The target is a putative membrane protein from Clostridium. Its binding site is a largely helical surface, with nonpolar side chains flanked by polar ones.

Target sequence: MSDTTDYIDQFIKNIGLNLAGFEKLGAALLSLGYLYYVNSAQVDTLEVLGISNGNETPEQIIVNGQRLVLLGYITLYIVSVKRLEEKEFLNSVRESNINITPYEAVSISYLISVFANLLRLDAFIQIQNAENEEQ

Starting design, a 70-residue minibinder: DSSEELEIDAKEFKEHLKENKKLKKKLEKKVKADPGSKKLRKELKQYKKDVKKAEKTLKKMKKMAEIMKF

The two are predicted to dock like this:
Amino acid sequence: MSDTTDYIDQFIKNIGLNLAGFEKLGAALLSLGYLYYVNSAQVDTLEVLGISNGNETPEQIIVNGQRLVLLGYITLYIVSVKRLEEKEFLNSVRESNINITPYEAVSISYLISVFANLLRLDAFIQIQNAENEEQ
Amino acid sequence: DSSEELEIDAKEFKEHLKENKKLKKKLEKKVKADPGSKKLRKELKQYKKDVKKAEKTLKKMKKMAEIMKF
Repeated sequence: MSDTTDYIDQFIKNIGLNLAGFEKLGAALLSLGYLYYVNSAQVDTLEVLGISNGNETPEQIIVNGQRLVLLGYITLYIVSVKRLEEKEFLNSVRESNINITPYEAVSISYLISVFANLLRLDAFIQIQNAENEEQ
Repeated sequence: DSSEELEIDAKEFKEHLKENKKLKKKLEKKVKADPGSKKLRKELKQYKKDVKKAEKTLKKMKKMAEIMKF
């Protein structure tokens, strides 16, 4: 039978490019979200010093930052599940013996982060609401 | 979109497999025309095995392409 290796290798390459692209997106969302944390802390500093900043409150900024962090972890969780499927696919088509356990652990780790960051988002929203009611 | 590339890759593999199935049919005719040839029978047996493995691979590639959609 004619060689199928080149077709399989191209398919595997394209899986890798797809996963790496979405992994970059997830990591970028985390990075941007945490930059919002830094900005929120700066605005809070200015308020402590009595300096007017005129735009968003620290509470509003941190809520928006936390939405980005949560989206980042959801993205990375989805990528980790697809990465696990990728390694199972590689074991099947290349008859390799890749240890799946670390990939499962990464996926569980991201899932825990999704729940932790959902709880944090909820807490930040409650703090925002409480601060708005005092205004 | 790299998920579209996976679908294209699977289609290209499918077309390659289709051509190899045509070659399998030609080999079947050769075996039928020369049933005493151990060499042709062994070649056909291996070719059938390779085609079956490739069909399973195609099915896995299609599943993987679906998994990779967001």

The binder's first helix lies along target Tyr7, Phe11 and Asn14. Its second runs from target Met1 past Ile8 and Phe89 to Lys82. All structures and binding outcomes here come from computation, and none has been measured. Each mutant edits the current lead, the best binder so far.

## Mutant 1

E5Q+H16Y ranks higher than the starting design. Binder His16 contacted target Tyr7 and hydrogen-bonded to the Asp3 backbone. The larger tyrosine keeps both contacts, packs against target Met1, Asp3 and Thr4, and bonds to the target's Ser2 backbone. Binder Gln5 settles against target Asn14, while binder Phe13 loses target Ile8. Better coverage of the target's N-terminus is a plausible cause, though neither edit is tested alone. Both carry forward.

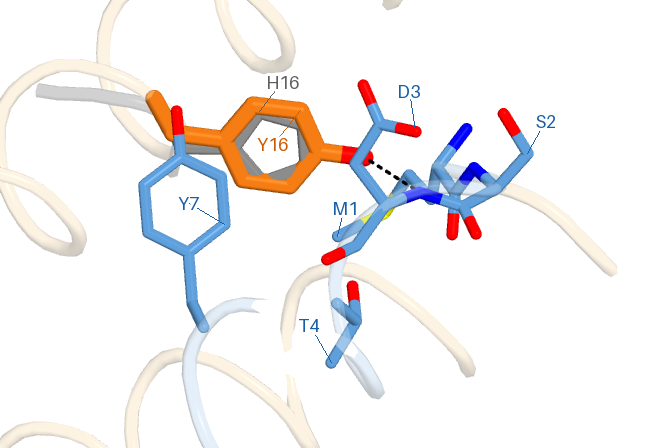
H16Y beside target Met1, Asp3, Thr4 and Tyr7, with the old side chain gray, the new one orange and target residues blue. Here and below, any dashes link polar atoms that lie close in one sampled model; only those that persist from model to model count as bonds in the text.

## Mutant 2

M61I+I67S is inferior by the score and is dropped. On the second helix, Ile61 meets target Phe11 and Phe89 as methionine did, and Ser67 trades packing against target Glu85 for a hydrogen bond. Branched isoleucine may fit the aromatic rings less well than flexible methionine, but the contacts do not settle the cause.

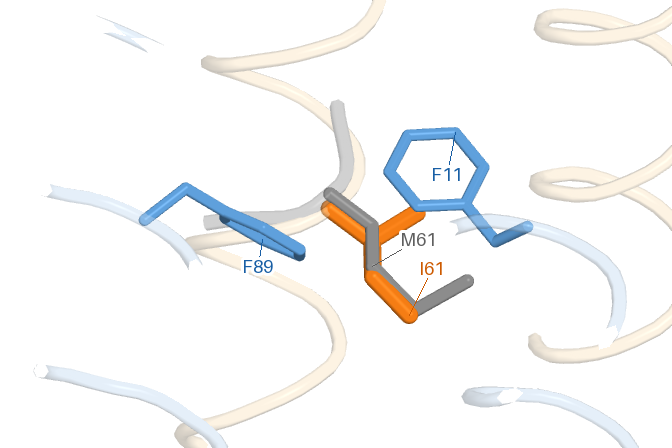
M61I with target Phe11 and Phe89.

## Mutant 3

D9I+T57V is predicted to impair binding, so the current lead stands. Binder Val57 adds target Val93 to its Ile8 contact. Binder Ile9 stays against target Gln10 and Asn14 but cannot make aspartate's hydrogen bonds to them. Covering those amides with a nonpolar group may cost more than the added packing returns.

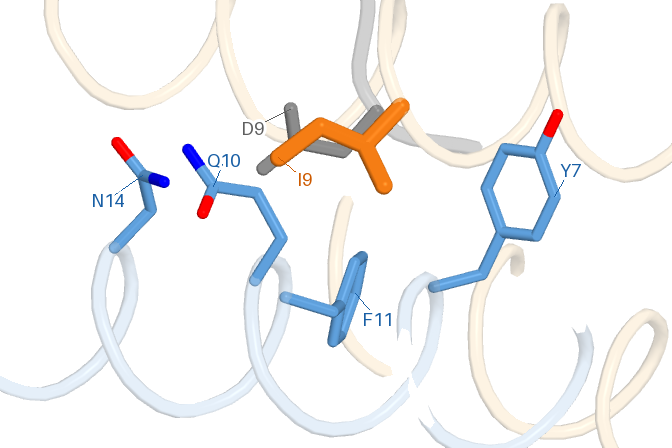
D9I among target Tyr7, Gln10, Phe11 and Asn14.

## Mutant 4

I67K+F70Q ranks about level with the current lead and is not kept. Binder Lys67 still rests on target Glu85, and backbone bonding to target Lys82 shifts from binder positions 67 and 69 to Met68. Binder Phe70 only grazes the target in the current lead, as does its replacement, which may explain the tolerance.

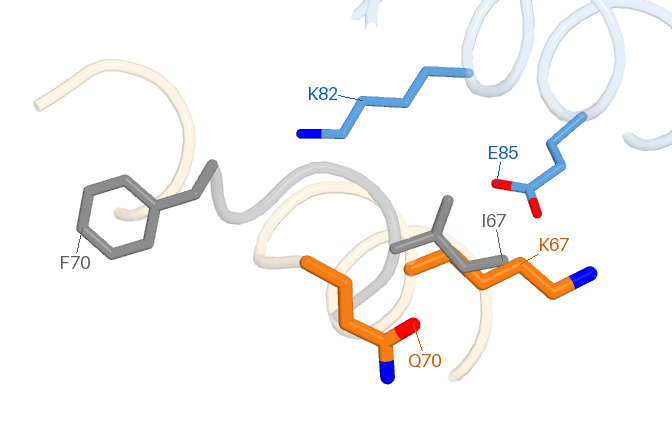
I67K+F70Q near target Lys82 and Glu85.

## Mutant 5

V51A+T57I+F70A ranks lower and is set aside. Binder Ile57 gains target Val93, and position 70 remains marginal. Binder Ala51 and Tyr16 both lose target Met1, and Tyr16 also loses its bonds to the target backbone. A looser hold on the target's N-terminus may be responsible.

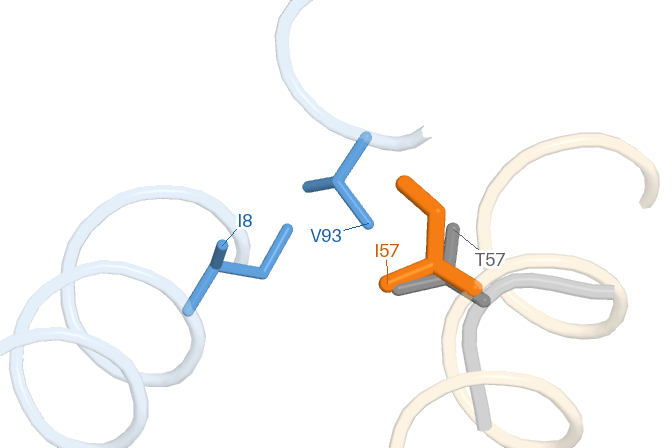
T57I with target Ile8 and Val93.

## Mutant 6

T57R+I67W+M68G is far inferior by the score. Binder Met68 lay against target Ile15, Asn18, Leu19 and Lys82, whereas glycine offers only a backbone bond to Asn18. Binder Arg57 leaves target Ile8 for Val93, and binder Trp67 adds a bond to target Glu85. The lost nonpolar packing probably outweighs these gains, and no edit is kept.

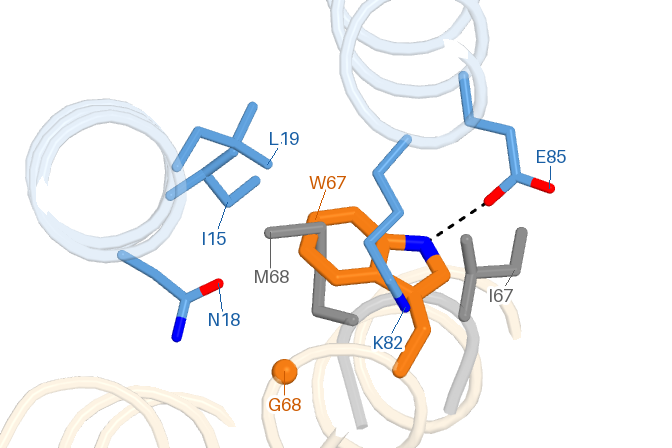
M68G+I67W beside target Ile15, Asn18, Leu19, Lys82 and Glu85.

## Mutant 7

Y47F+M64K ranks far lower and is discarded. The mutant cannot be placed reliably on the target, so its contacts are unknown. In the current lead, Tyr47 touches target Met1, and Met64 sits among target Phe11, Glu85, Glu86 and Phe89. Burying a charge against those rings is likely costly despite the nearby glutamates, though Y47F may contribute.

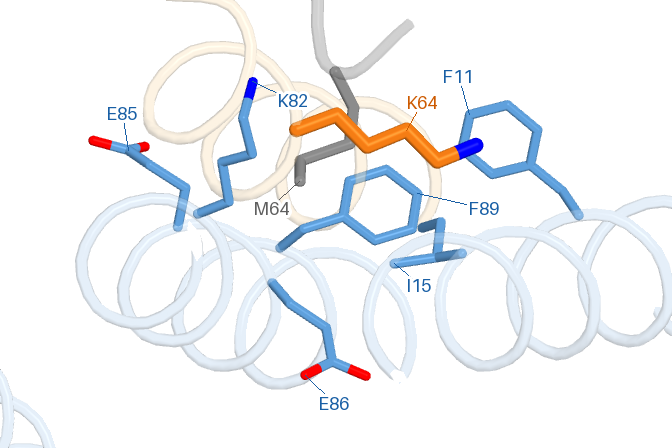
M64K overlaid on the current lead's pose, with target Phe11, Glu85, Glu86 and Phe89.

## Mutant 8

F13A+Y16I+L17F is predicted to impair binding severely, and the current lead stays. No dependable binding arrangement emerges. Binder Phe13 and Tyr16 both covered target Thr4 and Tyr7, while binder Leu17 only brushed target Met1. Removing both rings plausibly strips the first helix of an anchor.

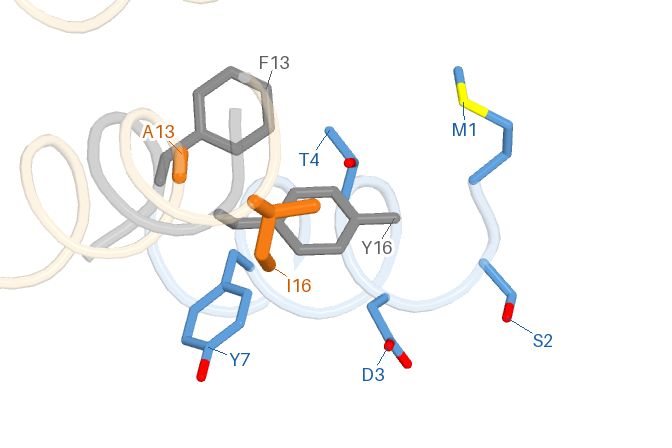
Y16I+F13A with target Met1, Asp3, Thr4 and Tyr7.

## Mutant 9

With S2P+Q5M+K60G, the design ranks lower, and the edits are dropped. Binder Pro2 loses serine's hydrogen bond to target Asn18, and binder Met5 scarcely reaches target Asn14. On the second helix, Gly60 gives up target Ser92 and most contact with Phe89. Lost packing and glycine's tendency to destabilize helices could both matter.

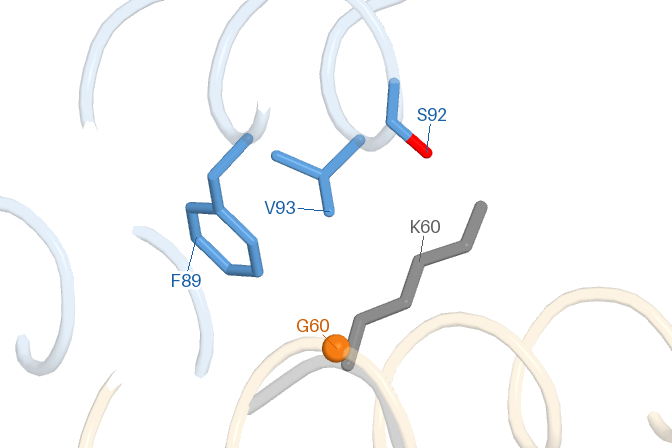
K60G facing target Phe89, Ser92 and Val93.

## Mutant 10

D9H+Y16V is much inferior by the score and is not adopted. Binder His9 keeps a hydrogen bond to target Asn14 but not to Gln10. Binder Val16 reaches only target Tyr7, giving up tyrosine's other packing and its backbone bonds. This again suggests that position 16 needs reach, although the histidine may share the blame.

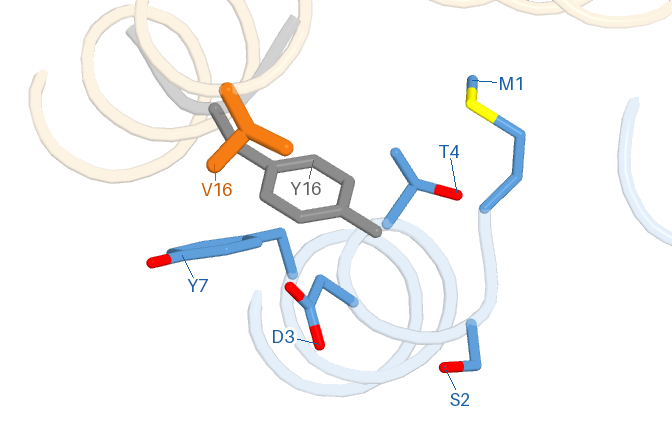
Y16V beside target Met1, Ser2, Asp3, Thr4 and Tyr7.

## Mutant 11

F13E+A65F ranks far below the current lead, which stands. The modelled complex is too uncertain to assign contacts. Glutamate puts a charge where binder Phe13 covered target Thr4 and Tyr7, and phenylalanine adds bulk where binder Ala65 lightly met target Phe11. Either could disrupt the fit.

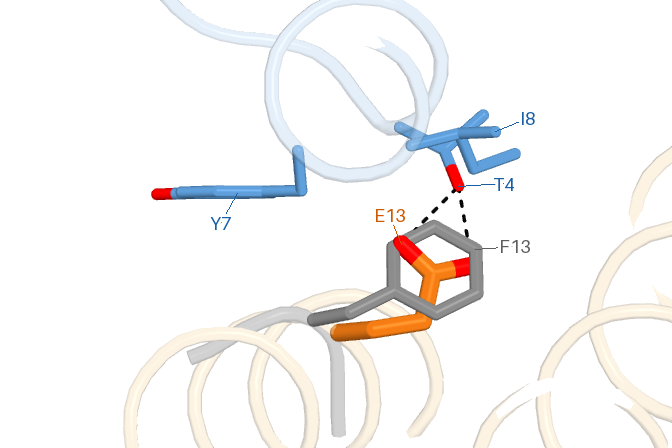
F13E with target Thr4, Tyr7 and Ile8.

## Mutant 12

S2G+A10V+K60L is predicted to improve binding. On the first helix, Val10 reaches target Phe11, where alanine made no steady contact, while Gly2 gives up the bond to target Asn18. Binder Leu60 keeps target Phe89 and exchanges polar Ser92 for nonpolar Val93. Binder Tyr16 also gains hydrogen bonds to target Thr4. Better matching of nonpolar surfaces is the likely reason, though the credit cannot be divided. All three edits enter the current lead.

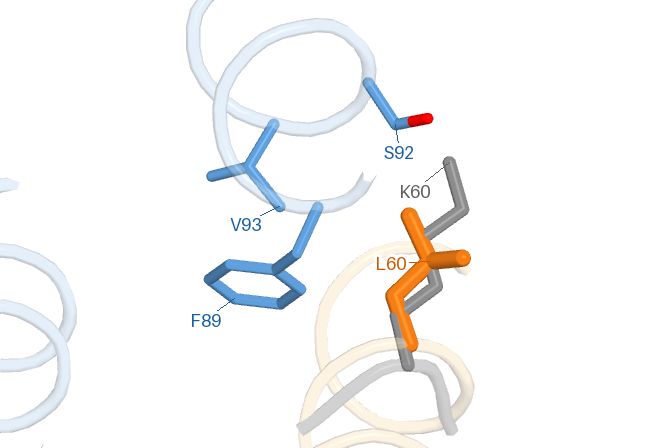
K60L facing target Phe89, Ser92 and Val93.

## Mutant 13

D1S+S3A+T57A leaves predicted binding about unchanged and is not kept. Binder positions 1 and 3 make little or no contact before or after. Binder Ala57 barely reaches target Ile8 and Val93, against which threonine packed, and binder Lys53 loses its salt bridge to target Glu95. Neither interaction appears essential.

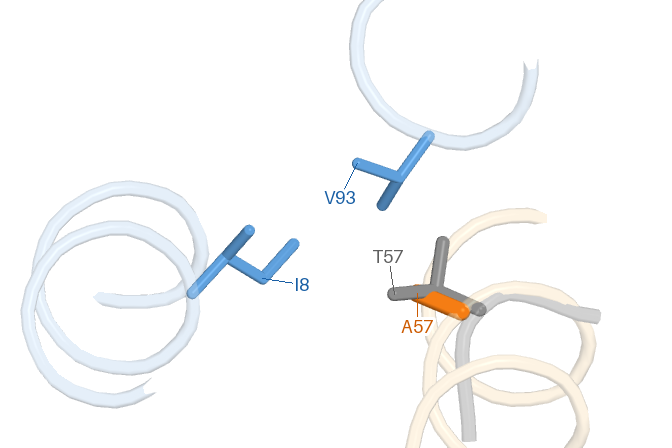
T57A with target Ile8 and Val93.

## Mutant 14

L23K+K48R is about equal by the score, so the current lead remains. These positions, one on each binder helix, make no steady target contact with either side chain, which fits the result.

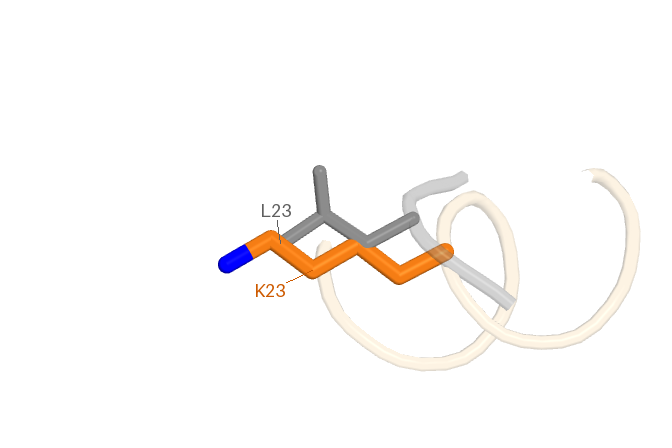
L23K, with no target residue close enough to draw.

## Mutant 15

K29A+T57A ranks about the same and is left behind. Binder position 29 is off the interface. Ala57 again loosens contact with target Ile8 and Val93, the salt bridge to target Glu95 disappears, and binder Leu60 shifts from target Val93 to Ser92. The threonine again looks dispensable.

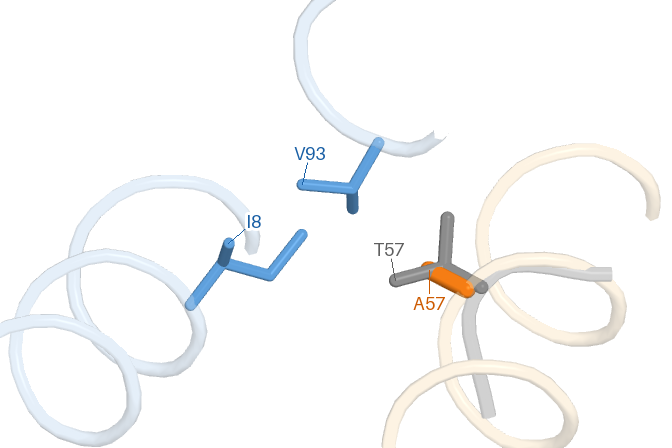
T57A beside target Ile8 and Val93.

## Mutant 16

K26A+K32A makes no clear difference to the ranking and is not carried forward. Neither these first-helix lysines nor the alanines engage the target, so their charges seem to matter little.

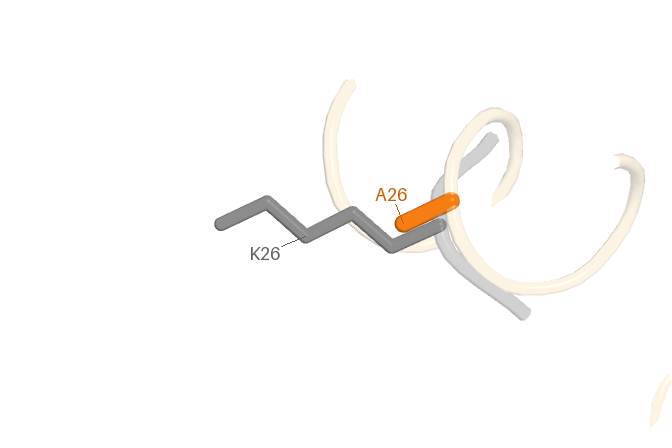
K26A, with no target residue in drawing range.

## Mutant 17

K22I+L23K roughly ties with the current lead, which is retained. Both positions stay clear of the target. Elsewhere, binder Glu12 gains a hydrogen bond to target Gln10, and binder Tyr16 loses its bond to the side chain of target Thr4.

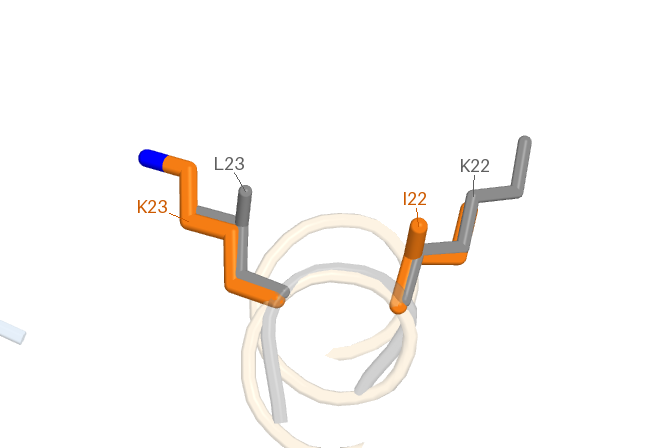
K22I+L23K, with no target residue near enough to show.

## Mutant 18

L17W+L60W+K69R is predicted to impair binding greatly and is rejected. Binder Trp60 keeps target Phe89 and Val93 and adds Ser92. Binder Trp17 makes no steady contact, and Arg69 preserves the backbone bond to target Lys82. Binder Tyr16 loses its bond to target Asp3, and binder Tyr47 loses target Met1. The bulky rings may shift the helices, but these modest changes do not fully explain so large a drop.

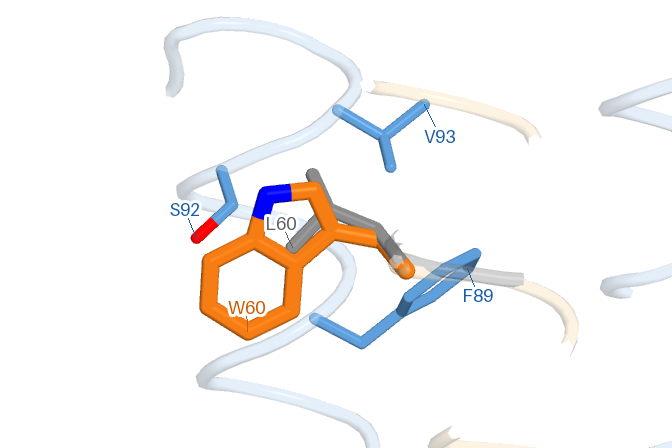
L60W facing target Phe89, Ser92 and Val93.

## Mutant 19

F13Y+M61Q+M68R ranks far lower and is not kept. Its position on the target is unresolved. Each edit adds polarity where a nonpolar side chain packed: position 13 against target Thr4 and Tyr7, 61 against target Phe11 and Phe89, and 68 against target Ile15 and Leu19. The cost of burying polar groups is a likely explanation.

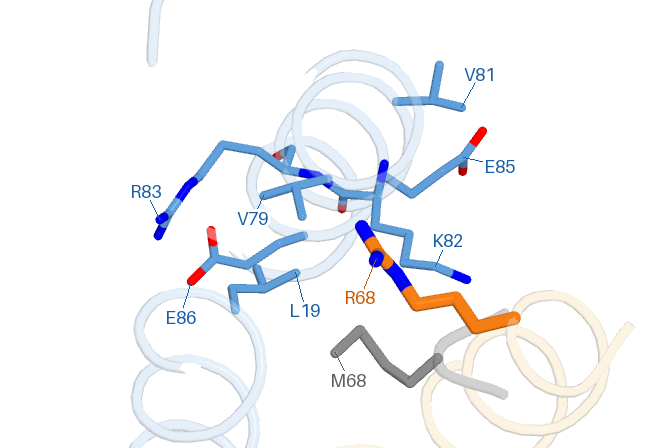
M68R overlaid on the current lead's pose, near target Leu19, Lys82, Glu85 and Glu86.

## The resulting design

The best design overall is mutant 12, which carries S2G+E5Q+A10V+H16Y+K60L. It ranks higher than the start, and its interface is predicted with confidence.

Final sequence: DGSEQLEIDVKEFKEYLKENKKLKKKLEKKVKADPGSKKLRKELKQYKKDVKKAEKTLKLMKKMAEIMKF

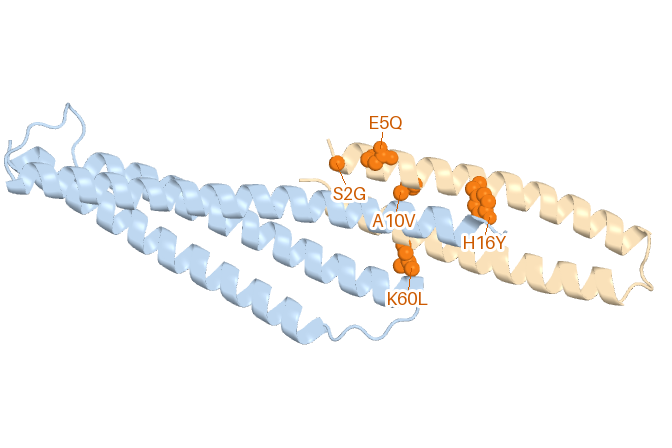
The whole final complex, with the target pale blue, the binder pale orange and side chains that differ from the start as orange spheres.

## What the predictions favor

The predictions favor a nonpolar core of moderately sized side chains: binder Leu6 and Val10 on target Phe11, binder Met61 and Met64 across target Phe11 and Phe89, binder Leu60 on target Phe89 and Val93, and binder Met68 on target Ile15 and Leu19. Over target Thr4 and Tyr7 they favor aromatic rings, with binder Phe13 supplying packing and Tyr16 adding hydrogen bonds to the target's N-terminal backbone. Target Gln10 and Asn14 appear to prefer a polar partner such as binder Asp9. Because every mutant combines edits, these preferences are inferences.

Binder positions 22, 23, 26, 29, 32 and 48 tolerate the changes tried, as does 57 when reduced to alanine. The predictions weigh against putting charged or polar groups into the core, removing the rings at binder positions 13 and 16, placing glycine at 60 or 68, and adding large aromatics at 17, 60 or 65.